A binder at this site had to cover nonpolar patches on both strands and helix while satisfying the charges and backbone groups scattered among them. The target was a HicB-like antitoxin domain-containing protein from the Parcubacteria group, and the binder was a 71-residue minibinder. The structures and all effects on binding were computed predictions, not measurements.

Target sequence: MAIQKHTKTNVLNLTLTVQVFKEGKYFVSYNPELKVASCGKNIDEAKEKLKEAISGFLKSAKAMNTLDEIMEEAGFSYKKHQWFTPDLLVMDRLSLAF

Starting binder: MKTVFQAVFDALEEVLEENGVDKDSKEGKKLSFAAAMYLRGDLPLAKYYASEEEVEKAYKFLKEAYEEIKQ

A model of the two together, with the target as the first chain:
């Protein structure tokens, strides 16, 4: 129990940025910090598929002992034995006449 | 014309259909993950239109990934 509990890395309460775009027939979900994308037939499915893809990505990174490097390069902060997403201060759109 | 996103997700759908694999099955989820990893790191290019060569490359990658997954 203790070994499996300590070797299971659940990223505790990781808050992730989700962007969803319509791309043809797909709703594409995207996390800009980890640069992971997925898709679905609607917004909710796209978000669920993104969650699954990120979970697999982080599990793979942990198994390969590259998790710390990947999270640091993505701008996550490590404090008190857990990763914190970068602060998202503004999400906005700019208009450009062309 | 299709974007790189569309090319990769079309290729995923094609390989799943060709092999009778449900997208929510264990094999389907593994292939979906492979598609996500193929796209990773190419963010600026994913919104641009894919060339015919890039469309073929995405399909070939996913077909090969499926062969590894089913073994």
């Amino acid at each position: 129990m203790a070994i499996q509990k300590h070797t299971k890395t659940n990223v505790l309460n990781l808050t992730l940025t989700v962007q969803v775009f319509k791309e043809g027939k797909y709703f594409v979900s995207y996390n800009p910090e980890l640069k992971v994308a997925s898709c679905g037939k609607n917004i909710d499915e796209a978000k669920e598929k993104l969650k699954e893809a990120i979970s697999g990505f982080l599990k793979s990174a942990k198994a390969m002992n590259t998790l710390d490097e990947i999270m640091e390069e993505a701008g996550f902060s490590y404090k008190k034995h857990q990763w914190f997403t970068p602060d998202l201060l503004v999400m906005d759109r700019l208009s450009l006449a062309f | 014309m299709k974007t790189v996103f569309q090319a990769v997700f079309d290729a995923l759908e094609e390989v799943l259909e060709e092999n009778g694999v449900d997208k929510d099955s264990k094999e389907g989820k593994k292939l979906s993950f492979a598609a996500a990893m193929y796209l990773r790191g190419d963010l600026p290019l994913a919104k641009y239109y894919a060339s015919e060569e890039e469309v073929e490359k995405a399909y070939k990658f996913l077909k090969e990934a499926y062969e590894e997954i089913k073994q």

In the starting model, the binder's first helix lay against the target strands around E23, Y26 and V28, and its second helix reached target V36, G56 and F57. Each variant was built on the best design so far, called the reference, and compared with it. Residues belong to the binder unless marked as the target's.

The first variant was K23R+L45E. In the loop between these helices, K23 formed a salt bridge with target E45, while L45, in a later loop, had no stable partner. When the pair was modeled, the complex was stabilized, and the variant became the reference. R23 hydrogen-bonded to target S38 and the backbone of target C39, though it remained near the like charge of target K49. The binder's new E45 made no lasting contact, so arginine's several hydrogen-bond donors offered the likelier explanation.

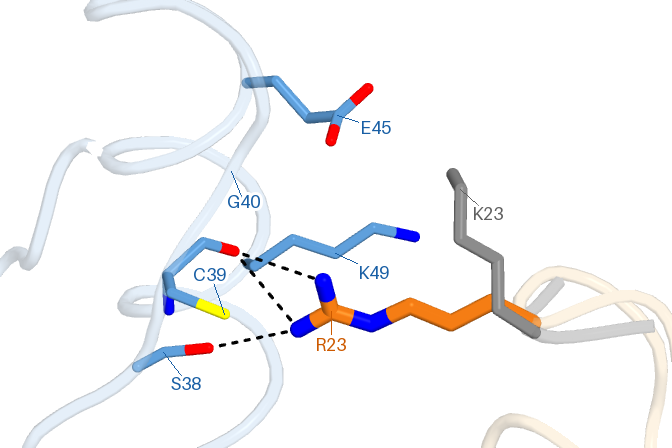
K23R beside target S38, C39, E45 and K49, with the old side chain gray, the new one orange and target residues blue. Throughout, dashed lines are the polar contacts of just the one model drawn; the description keeps to bonds found in a majority of the models.

F5T+R23K replaced a first-helix ring lying against target E23, V28 and A37, and returned the arginine at target S38 and C39 to lysine. Predicted affinity was compromised. T5 touched only target V28, and K23 bridged to target E45 without the arginine's hydrogen bonds. Either change could have been responsible.

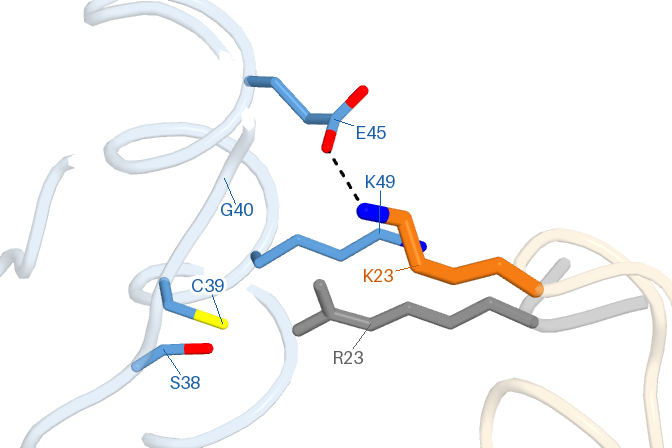
R23K beside target S38, C39, E45 and K49.

R23E+F33N altered that same arginine and a second-helix ring resting on target G56 and F57. The binding outlook was likely very negative. No reliable binding geometry emerged, although placing an acid near target E45 and removing an aromatic surface were both plausible costs.

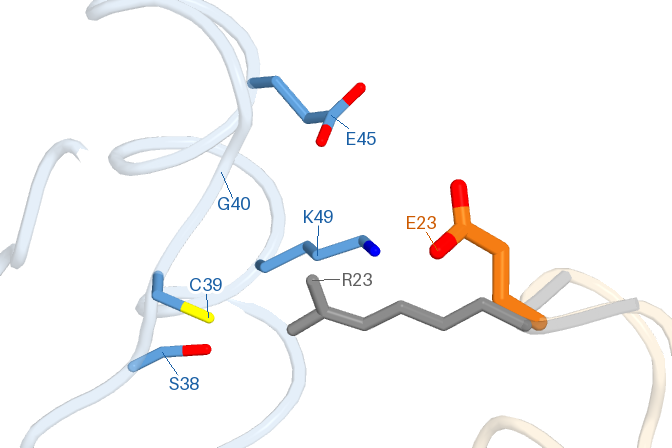
R23E with target S38, C39, E45 and K49.

F5R+Q6E changed the ring at target E23, V28 and A37 and its neighbor, which grazed target E23, G24 and Y26. With these mutations the binder likely ranked above the reference, and both were carried forward. R5 formed a salt bridge with target E23 while still touching target V28, and E6 settled against target E23 and G24. Arginine may have suited this mixed patch because it carries a charged tip on a hydrocarbon stem.

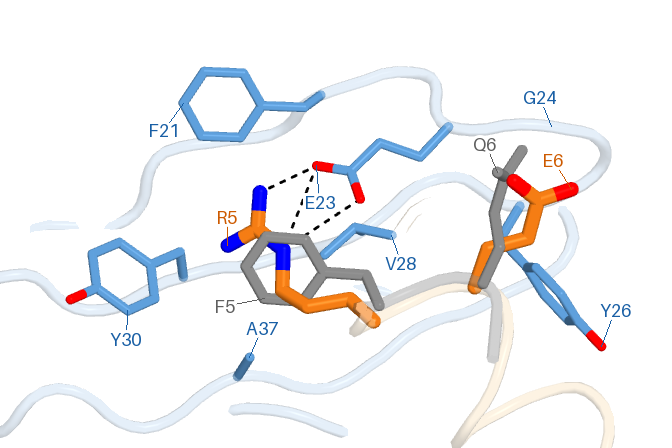
F5R+Q6E among target E23, G24, Y26, V28 and A37.

In L39E+Y48L, second-helix L39 had only brushed target A37, and loop residue Y48 target E23. Versus the reference, this variant was probably a much weaker binder. E39 remained marginal and L48 had no persistent contact, so the interface did not explain the size of the loss.

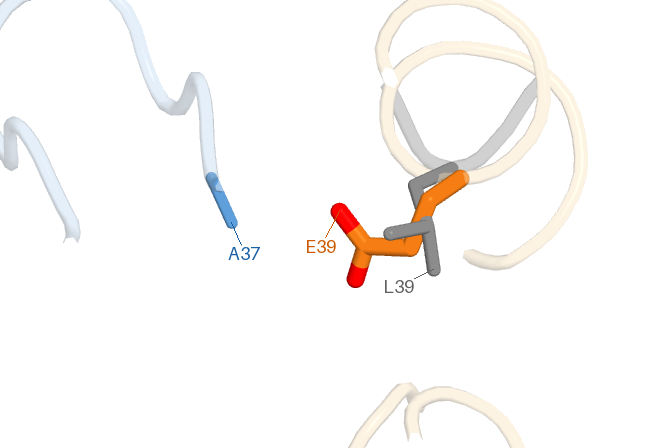
L39E next to target A37.

D10Y+R23Y replaced a first-helix aspartate hydrogen-bonded to target Y26 and the arginine bonded to target S38 and C39. The modeled complex was strongly destabilized. Y10 scarcely reached target Y26, and F9 lost its backbone hydrogen bond to that residue. Y23 kept the bond to target C39 but not to target S38. The rings apparently could not reproduce the polar geometry.

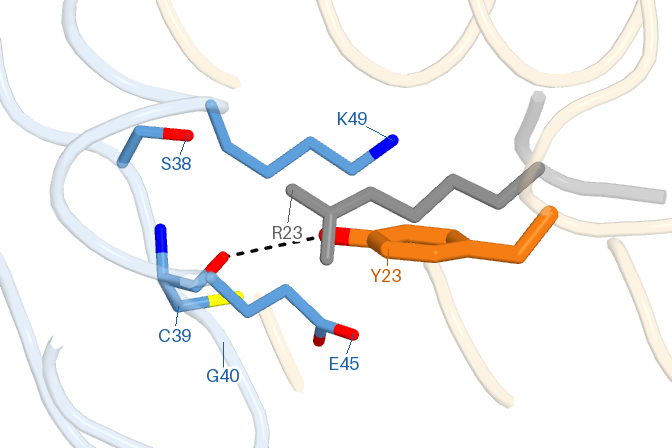
R23Y near target S38, C39 and K49.

R5Y+A34P exchanged the arginine paired with target E23 and a second-helix alanine with no regular target contact. Together they gave a severely compromised predicted affinity. The binder could not be placed with confidence. Proline, lacking an amide hydrogen, may have disrupted the helix, and tyrosine could not supply a salt bridge.

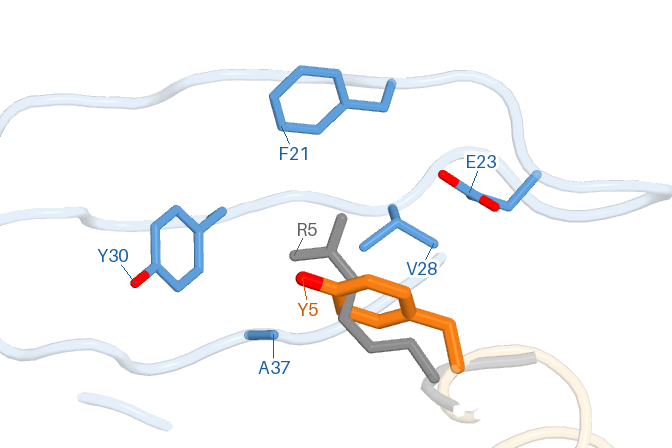
R5Y among target F21, E23, V28 and A37.

F33Y+P44A modified the ring on target G56 and F57 and a loop proline without a stable partner. The binding outlook was likely positive, and this variant became the reference. Y33 kept the packing and added a hydrogen bond to the backbone of target G56, while A44 lay against target Y30 and V36. Elsewhere, G41 gained a backbone-to-backbone bond with target K35, and R23 a salt bridge with target E45. The hydroxyl and a less constrained loop may both have helped.

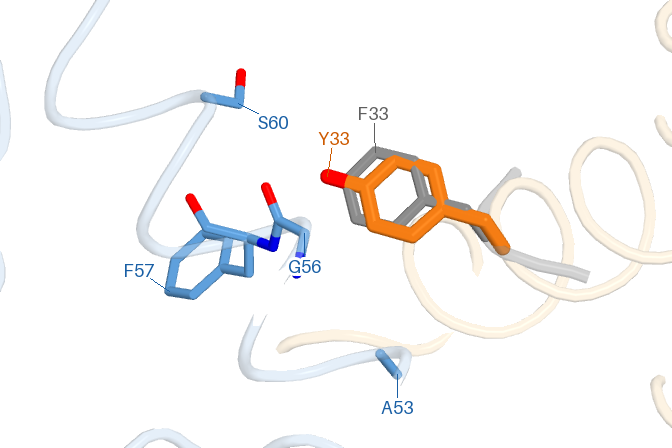
F33Y beside target A53, G56, F57 and S60.

F9L+Y33K replaced a first-helix ring spanning target Y26, V28, S38 and C39, and the tyrosine on target G56 and F57. The binder likely ranked far below the reference. No dependable model of the complex resulted, perhaps because two broad aromatic contacts were removed at once.

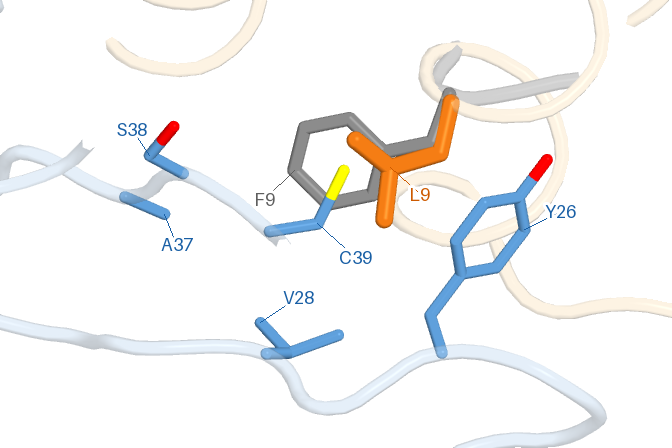
F9L laid onto the earlier design's pose, with target Y26, V28, S38 and C39.

R5M+R23K changed the arginines that bridged to target E23 and E45, respectively. This variant was probably much weaker than the reference. M5 retained contact with target V28 but lost the charge pair. K23 kept its salt bridge but not the bonds to target S38 and C39, and Y33 lost its bond to target G56. Positive charge alone seemed an incomplete substitute for R23.

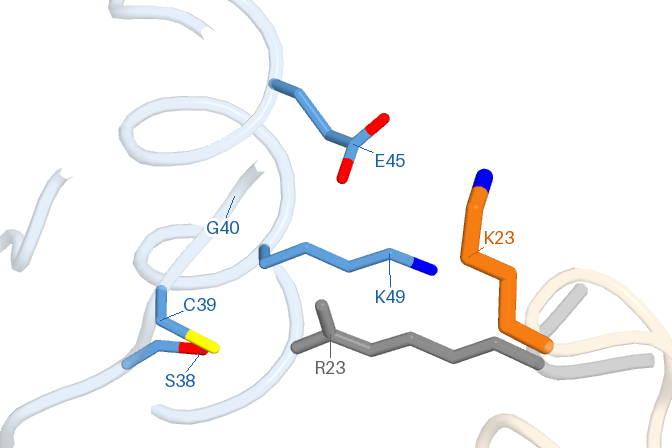
R23K with target S38, C39, E45 and K49.

R5N+E45M altered the partner of target E23 and the binder's loop glutamate, which by then rested on target Y30. In the model, the complex was greatly destabilized. M45 preserved its contact, but N5 offered target E23 a hydrogen bond in place of a salt bridge, and E6 lost a bond to the target G24 backbone. New salt bridges from D42 and K47, to target K35 and E23, apparently did not compensate.

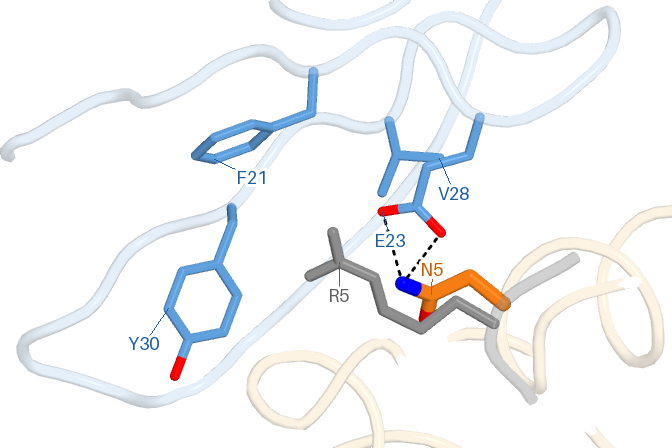
R5N among target F21, E23, V28 and Y30.

E6D+Y33Q shortened the glutamate bonded to target G24 and replaced the ring on target G56 and F57. Computed affinity fell sharply. The binding geometry was uncertain, but aspartate may have lacked the reach, and glutamine the flat surface, of the residues they replaced.

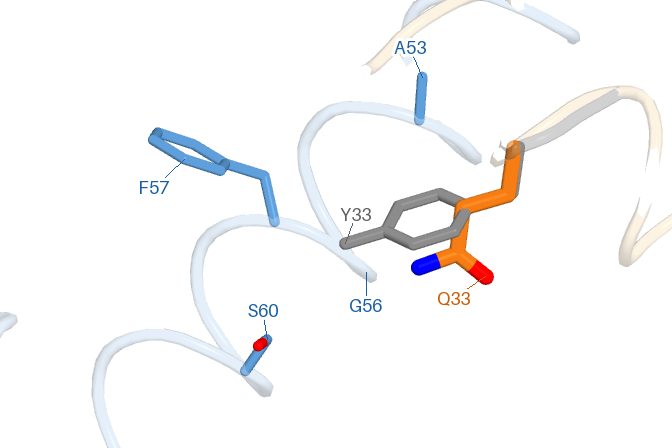
Y33Q laid onto the earlier design's pose, with target G56 and F57.

R23Q+M37W changed the arginine linking target S38, C39 and E45 and a second-helix methionine on target F57. The predicted outlook for binding was strongly negative. Q23 only skimmed target E45 and K49. W37 reached target F57 and S60, but Y33 lost its hydrogen bond and its contact with target F57, suggesting that the indole crowded its neighbor one helical turn away.

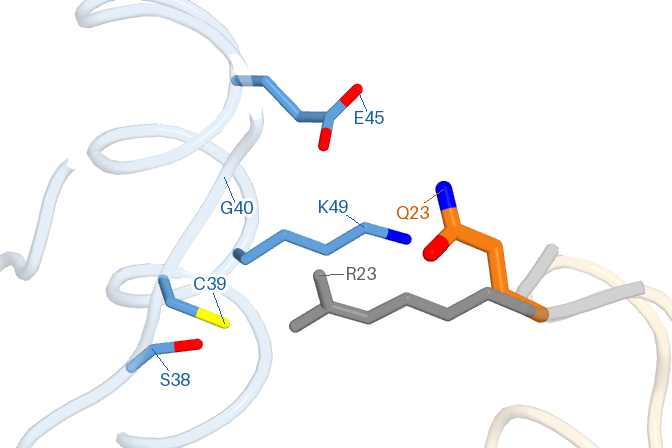
R23Q near target S38, C39, E45 and K49.

R5Y+D10V replaced the first-helix residues that held target E23 by a salt bridge and target Y26 by hydrogen bonds. The binder likely ranked far below the reference. Y5 lay against target E23, V28 and A37, and V10 against target Y26, but packing seemed a poor exchange for those polar bonds.

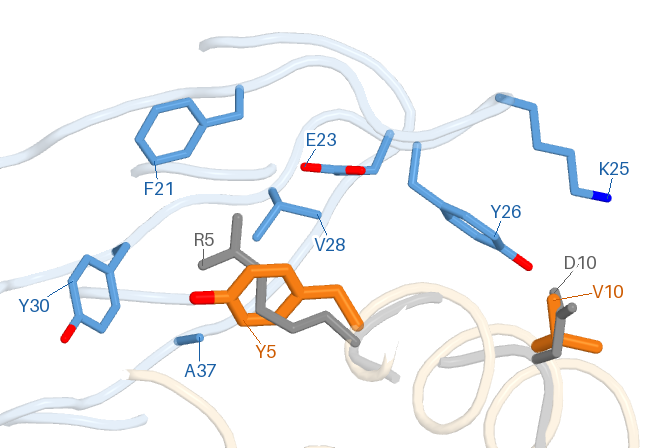
R5Y+D10V among target E23, Y26, V28 and A37.

Y33F+A44G removed the hydroxyl at target G56 and the methyl group against target Y30 and V36. Versus the reference, this variant was probably the weaker binder. F33 kept its packing without the hydrogen bond, G44 hardly met target Y30, and R23 lost its salt bridge. Both small groups may have mattered, though their effects were not separated.

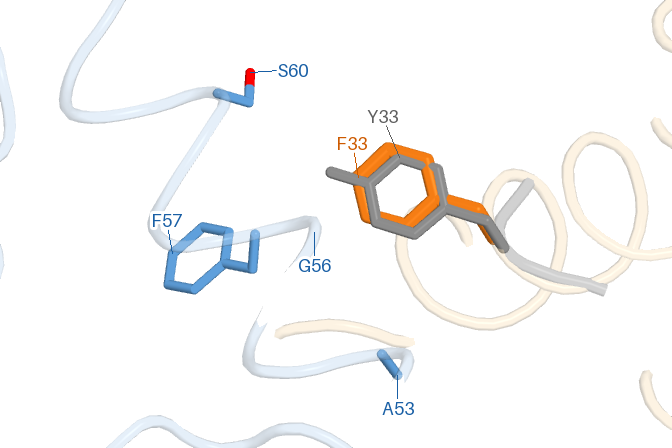
Y33F beside target A53, G56, F57 and S60.

E6R+R23P reversed a charge beside target E23 and G24 and replaced the arginine at target S38, C39 and E45. When modeled, the complex was severely destabilized, and no trustworthy arrangement was found. Proline could donate none of the arginine's hydrogen bonds and may also have reshaped the loop.

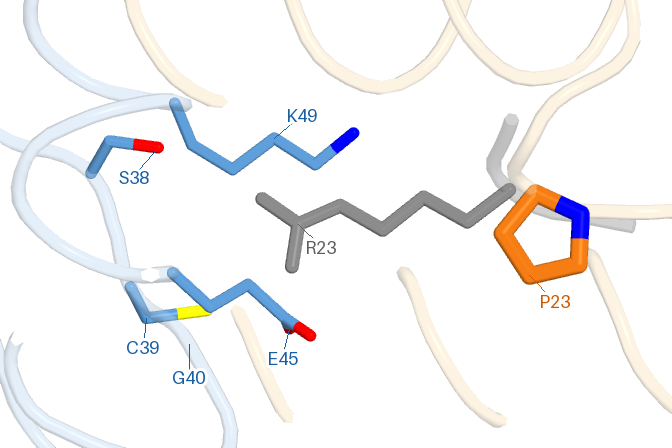
R23P laid onto the earlier design's pose, with target S38, C39 and E45.

D10S+R40K changed the aspartate at target Y26 and a loop arginine that bonded to the target L34 backbone and touched target V36 and F57. Expected affinity was heavily compromised. K40 reproduced the arginine's contacts, whereas S10 barely reached target Y26, and F9 and E13 each lost an interaction with that tyrosine. D10S was therefore the likelier cause.

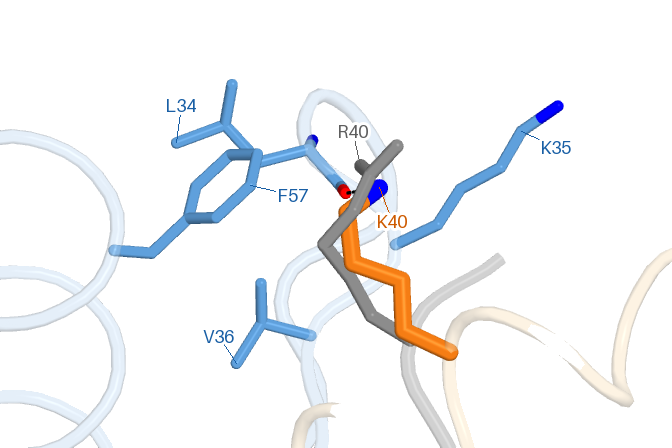
R40K among target L34, K35, V36 and F57.

Y33N+D42L replaced the ring on target G56 and F57 and a loop aspartate in glancing contact with target K35. The binding outlook was likely very poor. The complex could not be modeled confidently, as in every variant lacking an aromatic residue at position 33, although each carried a second mutation.

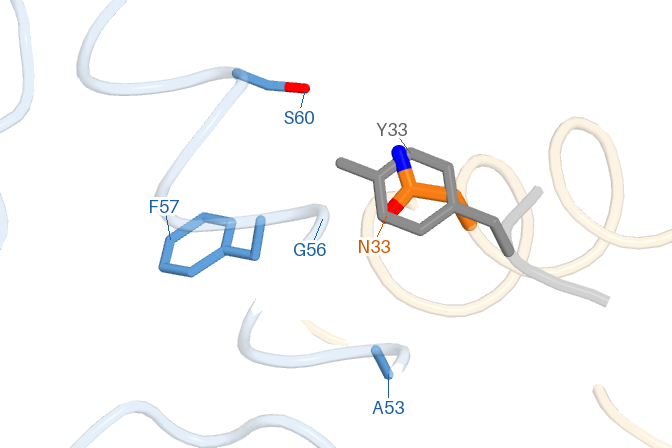
Y33N with target A53, G56, F57 and S60.

G41V+K47R altered two loop residues, one paired through its backbone with target K35 and the other lying on target F21. The binder likely ranked below the reference. Both interactions survived, so the contacts did not account for the decline. Valine may have strained a loop conformation that glycine adopted easily.

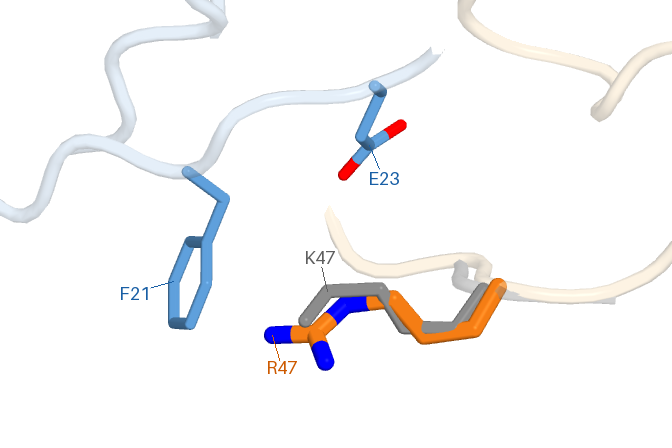
K47R beside target F21 and E23.

The best design was thus F5R+Q6E+K23R+F33Y+P44A+L45E, which had a confidently modeled interface and was predicted to bind far better than the starting binder.

Final binder: MKTVREAVFDALEEVLEENGVDRDSKEGKKLSYAAAMYLRGDLAEAKYYASEEEVEKAYKFLKEAYEEIKQ

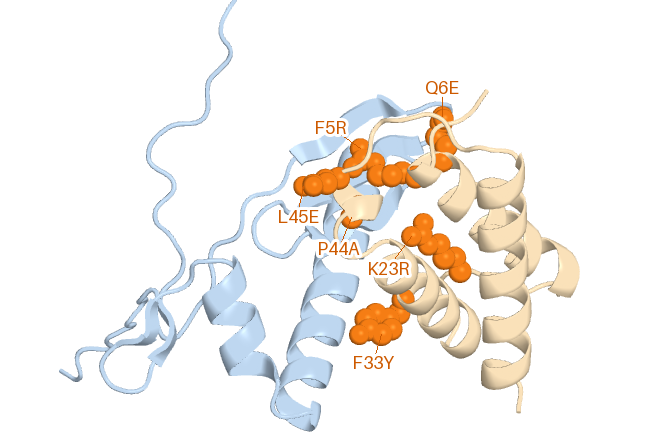
The final complex, with the target pale blue, the binder pale orange and side chains that differ from the start as orange spheres.

Because mutations came in pairs, the preferences of single positions remained inferences. Along the first helix, the predictions favored arginine at 5 to pair with target E23 while covering target V28, glutamate at 6 to reach target G24, and F9, D10 and E13 to surround target Y26 with packing and hydrogen bonds. Position 23 was best served by arginine, which engaged target S38, C39 and E45 together. Against target G56 and F57, the predictions favored an aromatic ring at 33, preferably tyrosine, beside methionine at 37. In the following loop they favored R40 and G41 bonded to the target backbone, with a small alanine at 44 against target Y30 and V36. They argued against trading the polar bonds at 5, 10 and 23 for packing alone, removing the rings at 9 and 33, adding bulk at 37 or 41, and placing proline at 23 or within the second helix.